The starting design was a nanobody directed at a putative DNA-binding, helix-turn-helix domain protein from a viral metagenome. No lab measurements were made: every structure and outcome here comes from computational prediction.

Target: MKRRNDMDVCADILRTVKEKGGAKKTHLVYGANLNFKMVNRYMKRLLIAGLVVHEAGHGSRDRGLYNITEEGETYLKRYMDATDMLGPMVEVSA

Starting nanobody: EVQLVESGGGVVQPGGSLRLSCVASRIIVRDKVMAWYRQTPGNQRDWLATIAVRGSTHYADSVKGRFTVSRDNAKNTVYLQMNSLRPEDTALYYCRDDLDDYWGQGTLVTVSS

Predicted complex (target, then binder):
Amino acid sequence: MKRRNDMDVCADILRTVKEKGGAKKTHLVYGANLNFKMVNRYMKRLLIAGLVVHEAGHGSRDRGLYNITEEGETYLKRYMDATDMLGPMVEVSA
Amino acid sequence: EVQLVESGGGVVQPGGSLRLSCVASRIIVRDKVMAWYRQTPGNQRDWLATIAVRGSTHYADSVKGRFTVSRDNAKNTVYLQMNSLRPEDTALYYCRDDLDDYWGQGTLVTVSS
Repeated sequence: MKRRNDMDVCADILRTVKEKGGAKKTHLVYGANLNFKMVNRYMKRLLIAGLVVHEAGHGSRDRGLYNITEEGETYLKRYMDATDMLGPMVEVSA
Repeated sequence: EVQLVESGGGVVQPGGSLRLSCVASRIIVRDKVMAWYRQTPGNQRDWLATIAVRGSTHYADSVKGRFTVSRDNAKNTVYLQMNSLRPEDTALYYCRDDLDDYWGQGTLVTVSS
């Protein structure tokens, strides 16, 4: 059973946004394996933290793109560095 | 009702400076992700700058180094300092609360000789 914590989800979102050079919400649903409710919650959190910015859509209520910020790229670097320090998961016998 | 009221627009010569203000009512700008956009006739609104809740600032490449977004939480106001203005900066400038999707009415900036 493989469940992501919030830090893992945020990293997946930021990776997806960075890879796309700007991402719509639908890109995040598929790219970060989230439903729209989860995308909305995490994107609000990322906006508040300054890890992404929203370029609002014109003539549409919510058609804009999300772009990663320098702070978001720093988050990804630190996330990857921290994950690399632990190494691969090691199974532990009961 | 939430209101965002921009001011400080006007006519300025190329190379000049202006400071735009966005005064908010019925929201607290400290708790919001606030942004500036601009629009020329016949075009979409272009994102310019964002100030996040924790105070980090972010800019479009076209204005980086010339424009600075800031805020004064005591006055519930967001600012856009525009330096080294060019004729192509002529536009209607809007303030936005990105979290709640509220827009101001805009303030006109004209850069001409």

Residues are numbered sequentially along each chain, not by an antibody scheme. The binder's CDR residues Val33, Val53 and Leu99 covered a greasy patch on a target helix, formed by Leu47 and Ile48. The binder's framework lay along a neighbouring strand and loop, where its Tyr37 hydrogen-bonded to the backbone of target His54 and Ala56. Binder Trp47, Thr50 and His58 rested on target Val53, and binder Arg96 and Trp103 on target Ala56.

After Val33Ile in CDR1, the binder was predicted to bind more loosely. Valine had touched target Leu47, and isoleucine reached Ile48 as well, but binder Tyr37 lost its hydrogen bond to the target's His54 backbone. The extra carbon may have nudged the framework out of place.

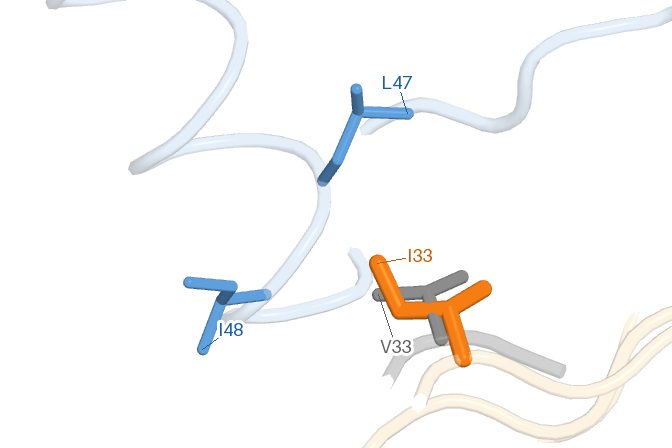
Val33Ile beside target Leu47 and Ile48, with the old side chain gray, the new one orange and the target's residues blue. These views use one predicted model apiece and draw its polar contacts as dashes; some don't hold up in repeat predictions, and the text doesn't count them.

In terms of predicted binding, Lys32Asn/Val53Ile/Asp101Gly made the binder inferior to the best design so far, still the starting one. Binder positions 32 and 101 had no steady target contact before or after, and Ile53 in CDR2 lay against target Ile48 as valine had. Binder Tyr37 even gained a contact with target Glu55, so the contacts did not explain the loss.

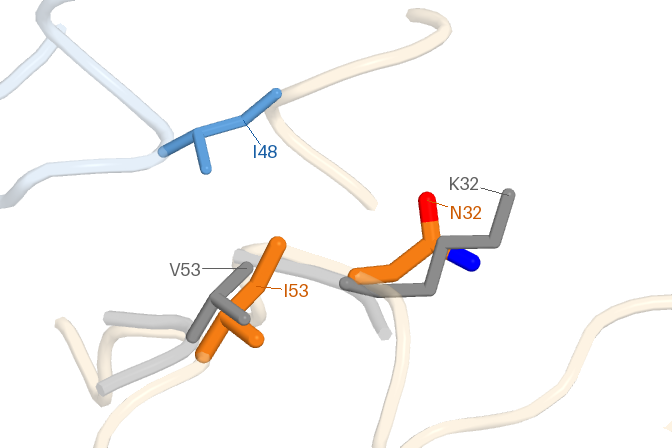
Val53Ile and Lys32Asn, shown with target Ile48.

Swapping in Val33Ile/Ser56Gly/Leu99Val left a much weaker predicted binder, which the model could not place reliably. Val33Ile had already hurt alone. The other edits removed a CDR2 side chain that only grazed the target and shortened the CDR3 leucine covering target Leu47 and Ile48, either of which may have added to the damage.

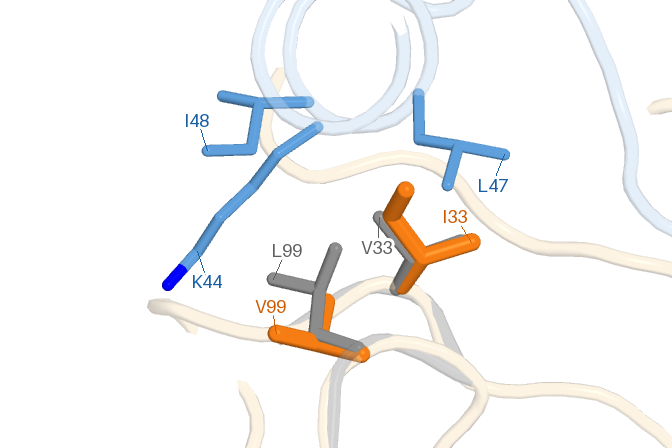
Leu99Val and Val33Ile laid onto the earlier design's pose, near target Lys44, Leu47 and Ile48.

After Ala52Pro in CDR2, the binder was expected to bind tighter. Alanine had only brushed the target, whereas proline settled against target Gly50. The backbones of binder Val53 and Arg54 now both hydrogen-bonded to the backbone of target Ile48, and binder Val33 reached that residue's side as well. Proline restricts backbone motion, so it probably held the loop in a shape that fitted the helix end. This mutant became the best design so far.

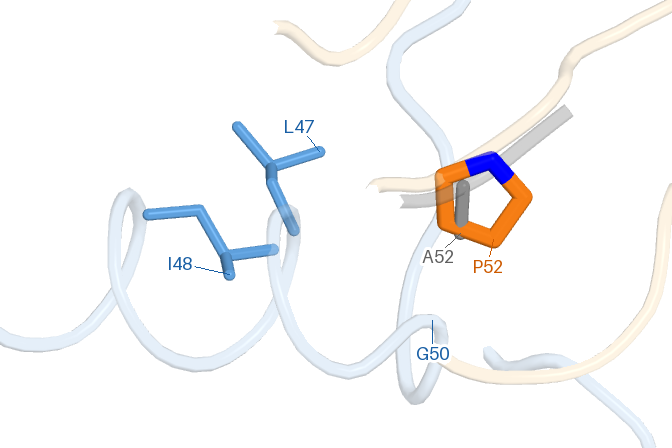
Ala52Pro with target Leu47, Ile48 and Gly50.

Added to that design, Asp101Gly in CDR3 left predicted binding on par with it. Neither residue engaged the target steadily, and although binder Arg96 lost a hydrogen bond it had been making to target His54, this seemed to cost little. The edit was not kept.

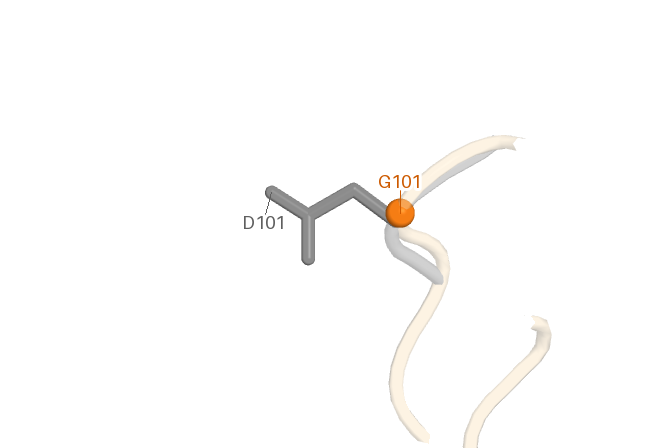
Asp101Gly, with no target residue close enough to be drawn.

Swapping in Gly55His/Ser56His/Arg96Trp gave a weaker predicted binder. In CDR2, His55 bonded to the backbone of target Ala49 and leaned on Glu71, while His56 kept only one of serine's two kinds of hydrogen bond to that glutamate. Binder Trp96 spread over target His54, Ala56 and Arg61, and binder Asp98 took over arginine's bond to His54. The added contacts did not pay off, and no single edit could be blamed.

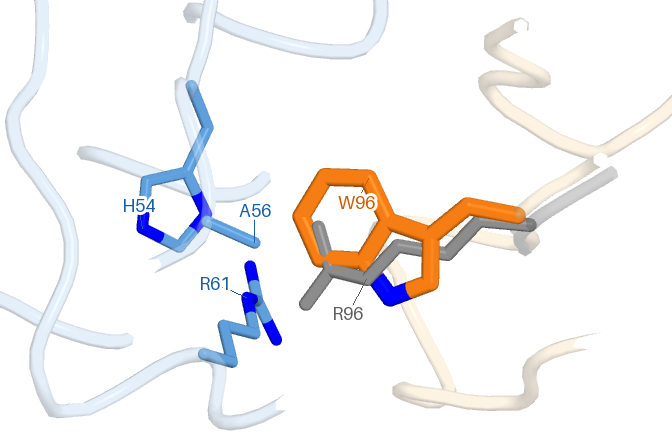
Arg96Trp with target His54, Ala56 and Arg61.

After Val53Met/Ser56Val/Arg96Asn, the binder was predicted to bind more loosely. Binder Met53 preserved valine's contacts with target Ile48, but binder Val56, lacking a hydroxyl, only rested against target Glu71. The short Asn96 lost steady contact with the target, though binder Asp98 again bonded to target His54. Binder His58 also came off target Val53, and these losses together plausibly explained the decline.

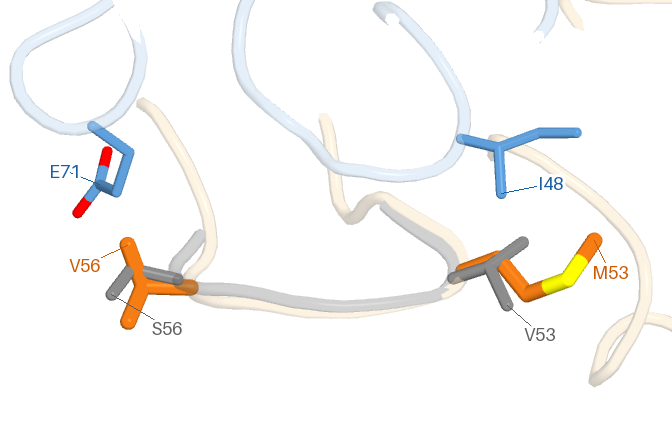
Val53Met and Ser56Val with target Ile48 and Glu71.

In terms of predicted binding, Thr50Tyr/Val53Trp/Ser56Asn made the binder far inferior to the best design so far, and no dependable complex emerged. Binder Thr50 had sat against target Val53, binder Val53 against Ile48, and binder Ser56 against Glu71. Two large rings replacing compact side chains may have overcrowded this part of CDR2.

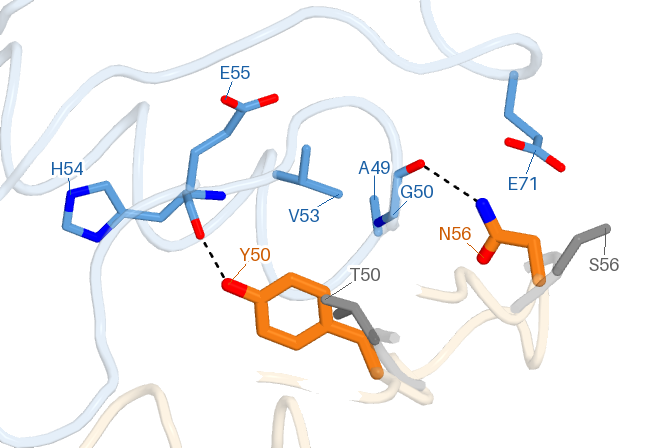
Ser56Asn and Thr50Tyr near target Ala49, Gly50, Val53, His54, Glu55 and Glu71.

Swapping in Arg54Tyr/Ser56Lys/Arg96Phe produced a stronger predicted binder. Binder Tyr54 kept the backbone bond to target Ile48 and covered both Ile48 and Ala49, where arginine had packed only on Ala49. Binder Lys56 traded serine's bonds to target Glu71 for a salt bridge with Glu70. Binder Phe96 stayed on target Ala56, while binder Asp98 bonded to and lay against target His54, as it had whenever Arg96 was replaced.

Rings on nonpolar surface and a positive charge beside acidic residues made chemical sense, but the credit could not be divided. All three edits joined Ala52Pro in the best design so far.

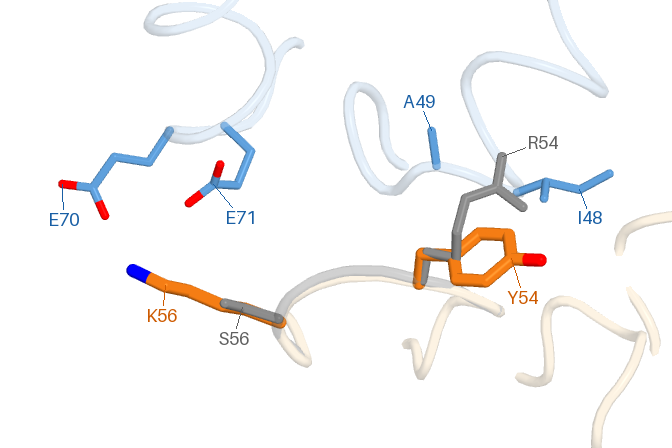
Arg54Tyr and Ser56Lys with target Ile48, Ala49, Glu70 and Glu71.

After Val53Pro/Asp98Thr/Leu99Tyr, the binder was expected to bind far more loosely, and its placement became uncertain. Proline has no backbone NH, which could have broken the bond from binder position 53 to target Ile48. Threonine removed the carboxylate facing target His54, and tyrosine put a bulky ring where leucine had fitted against target Lys44, Leu47 and Ile48. Any of these could have contributed.

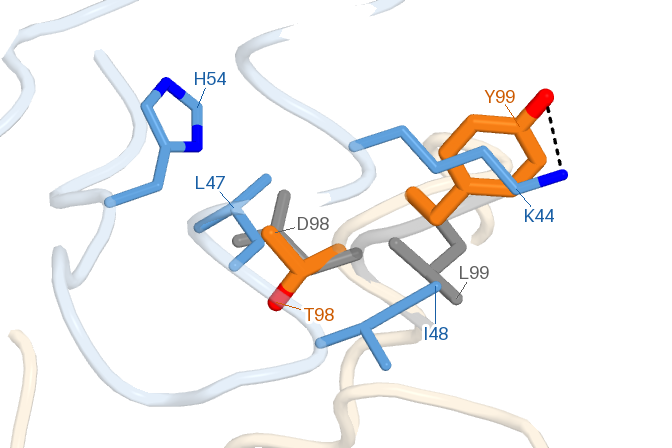
Leu99Tyr and Asp98Thr with target Lys44, Leu47, Ile48 and His54.

In terms of predicted binding, Asp98Ser made the binder far inferior to the best design so far. Aspartate had hydrogen-bonded to target His54 and pressed against it, whereas serine hardly reached it. Binder Tyr54 also slipped off target Ala49. New contacts from binder His58 to the target's Gly50 backbone and from binder Phe96 to target His54 did not compensate. As a lone edit, this suggested that aspartate's reach or charge anchored CDR3.

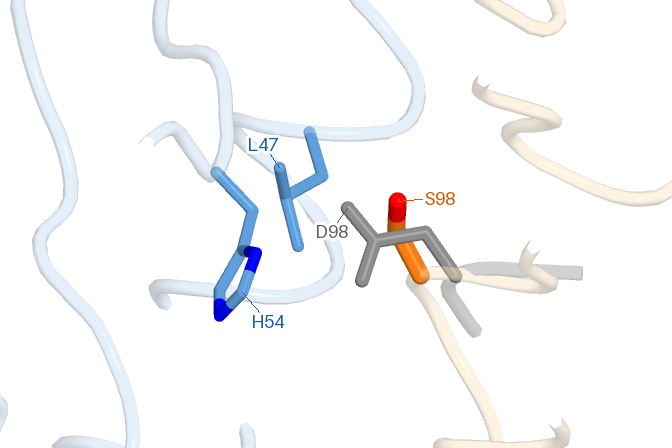
Asp98Ser with target Leu47 and His54.

Swapping in Tyr54Ile/Lys56Tyr/His58Ser left a much weaker predicted binder. Binder Ile54 kept the backbone bond but no longer covered target Ile48 and Ala49. Binder Tyr56 lay on target Glu71, giving up the Glu70 salt bridge, and binder Ser58 scarcely met target Val53 and Thr69. With three CDR2 supports weakened, the nanobody shifted, and its Leu99 left target Leu47.

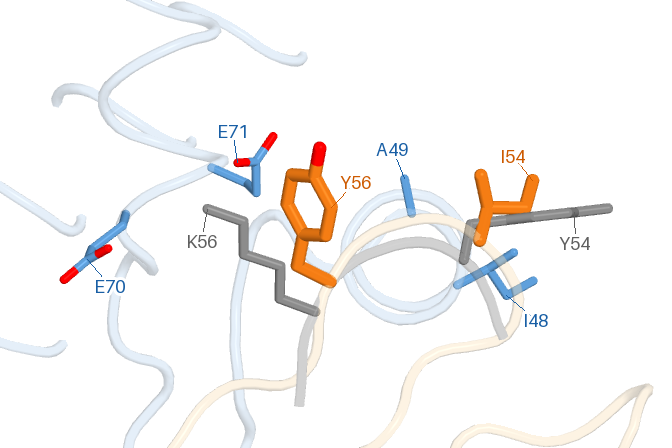
Tyr54Ile and Lys56Tyr with target Ile48, Ala49, Glu70 and Glu71.

After Tyr54Phe, the binder was predicted to bind about as before. Phenylalanine made the same backbone bond and covered the same target residues, Ile48 and Ala49, suggesting that the hydroxyl added little to the ring. Tyrosine was retained.

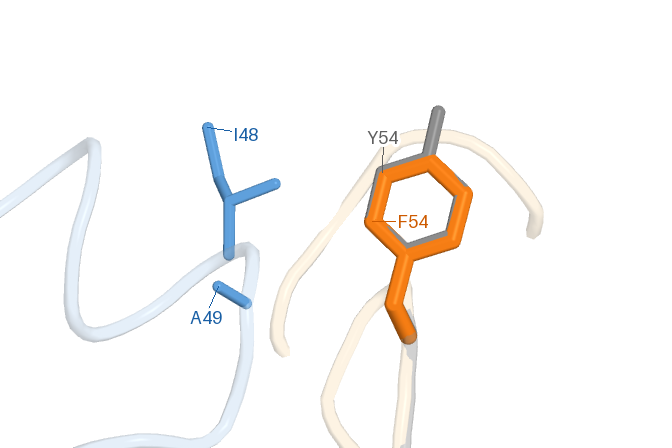
Tyr54Phe with target Ile48 and Ala49.

In terms of predicted binding, Pro52Val/Tyr54Gln/Leu99Phe made the binder far inferior to the best design so far, with no trustworthy binding position. The mutant gave up the proline at target Gly50 and the ring over Ile48 and Ala49, and it enlarged the leucine facing the target helix. A looser CDR2 and a crowded CDR3 were both possible causes.

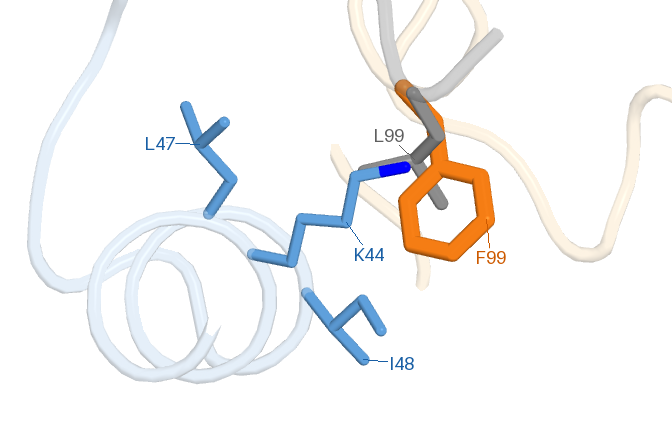
Leu99Phe with target Lys44, Leu47 and Ile48.

Swapping in Val33Ser/Val53Leu/Tyr54Lys gave a much weaker predicted binder that could not be docked with confidence. All three original side chains had touched target Ile48. Serine and lysine brought polar groups to that greasy surface and leucine changed the shape of its cover, probably spoiling the fit between them.

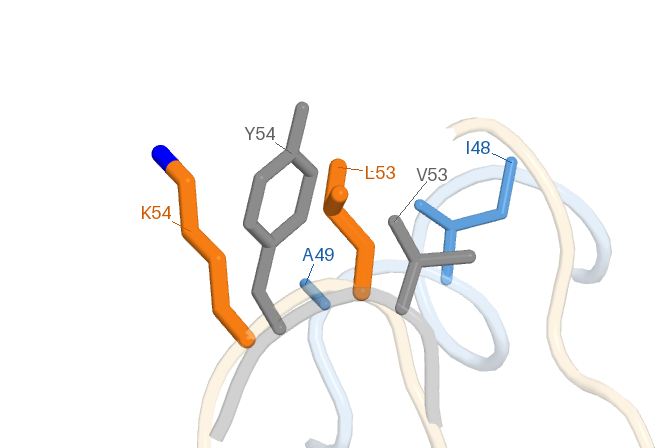
Tyr54Lys and Val53Leu with target Ile48 and Ala49.

After Tyr54Glu/Leu99Ile/Asp101Gly, the binder was expected to bind more loosely. Binder Glu54 held the backbone bond but lost the packing on target Ile48 and Ala49. Binder Ile99, branched closer to the backbone than leucine, kept target Lys44 and Ile48 but missed Leu47. Since Asp101Gly again made no steady contact and had been neutral alone, the lost packing was the likelier cause.

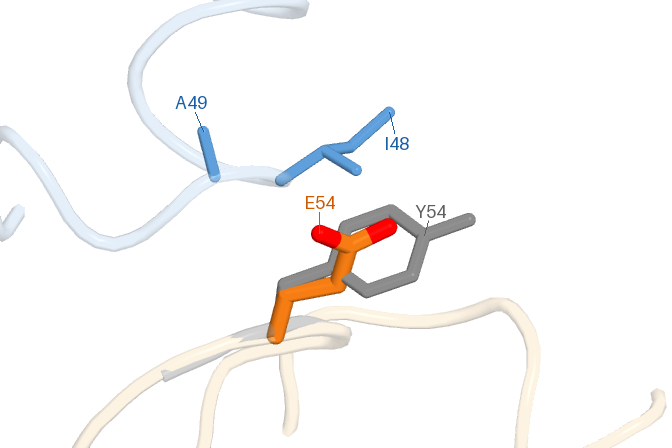
Tyr54Glu with target Ile48 and Ala49.

In terms of predicted binding, Pro52Ser/Tyr54Trp/Phe96Val made the binder far inferior to the best design so far. Binder Ser52 only skimmed the target, much like the original alanine. Binder Trp54 touched target Ala49 but lost both the packing and the backbone bond at Ile48. Binder Val96 fell short of target Ala56, and binder Leu99 left target Lys44. Losing the proline may have undone the loop's fit, though the edits were not separated.

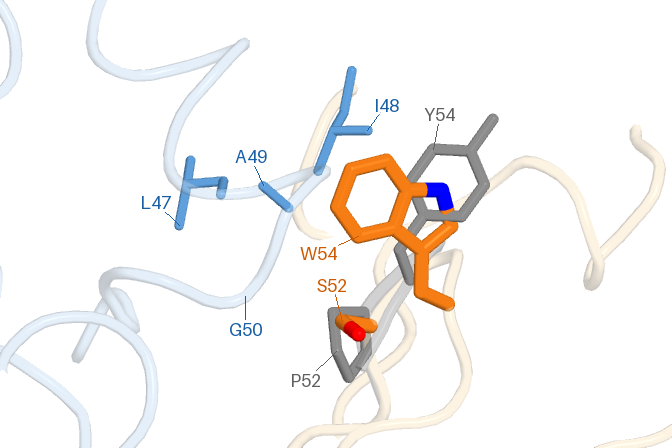
Tyr54Trp and Pro52Ser with target Leu47, Ile48, Ala49 and Gly50.

The best design overall carried Ala52Pro/Arg54Tyr/Ser56Lys/Arg96Phe. It was predicted to bind far better than the starting nanobody, although its modelled interface was only moderately confident.

Final nanobody: EVQLVESGGGVVQPGGSLRLSCVASRIIVRDKVMAWYRQTPGNQRDWLATIPVYGKTHYADSVKGRFTVSRDNAKNTVYLQMNSLRPEDTALYYCFDDLDDYWGQGTLVTVSS

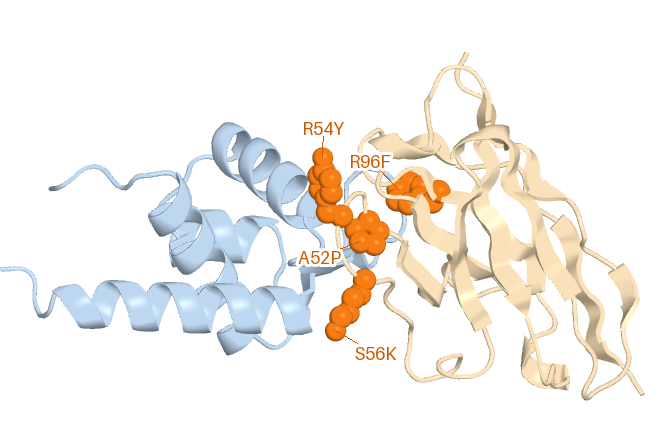
The whole final complex, with the target pale blue, the binder pale orange and the side chains that differ from the start as orange spheres.

For this target, the predictions favored a close-fitting nonpolar cover over its Leu47, Ile48 and Ala49, supplied by binder Val33, Val53, Leu99 and a tyrosine or phenylalanine at 54. They favored proline at binder position 52, which accompanied two backbone bonds to target Ile48, and aspartate at 98 to engage target His54. Binder Lys56 beside target Glu70 and binder Phe96 on target Ala56 also belonged to the preferred design, though neither was tested alone. Binder Tyr37 and His58 supported the interface along the target's strand, while position 101 appeared to matter little.

The clearest things to avoid were enlarging binder Val33 to isoleucine and trimming Asp98 to serine. Mutants that replaced binder Pro52, Val53 or Leu99, or put anything but phenylalanine in place of Tyr54, were also disfavored, though always in combination with other edits. Throughout, the predictions favored keeping the backbone bonds and snug packing together over simply adding contacts.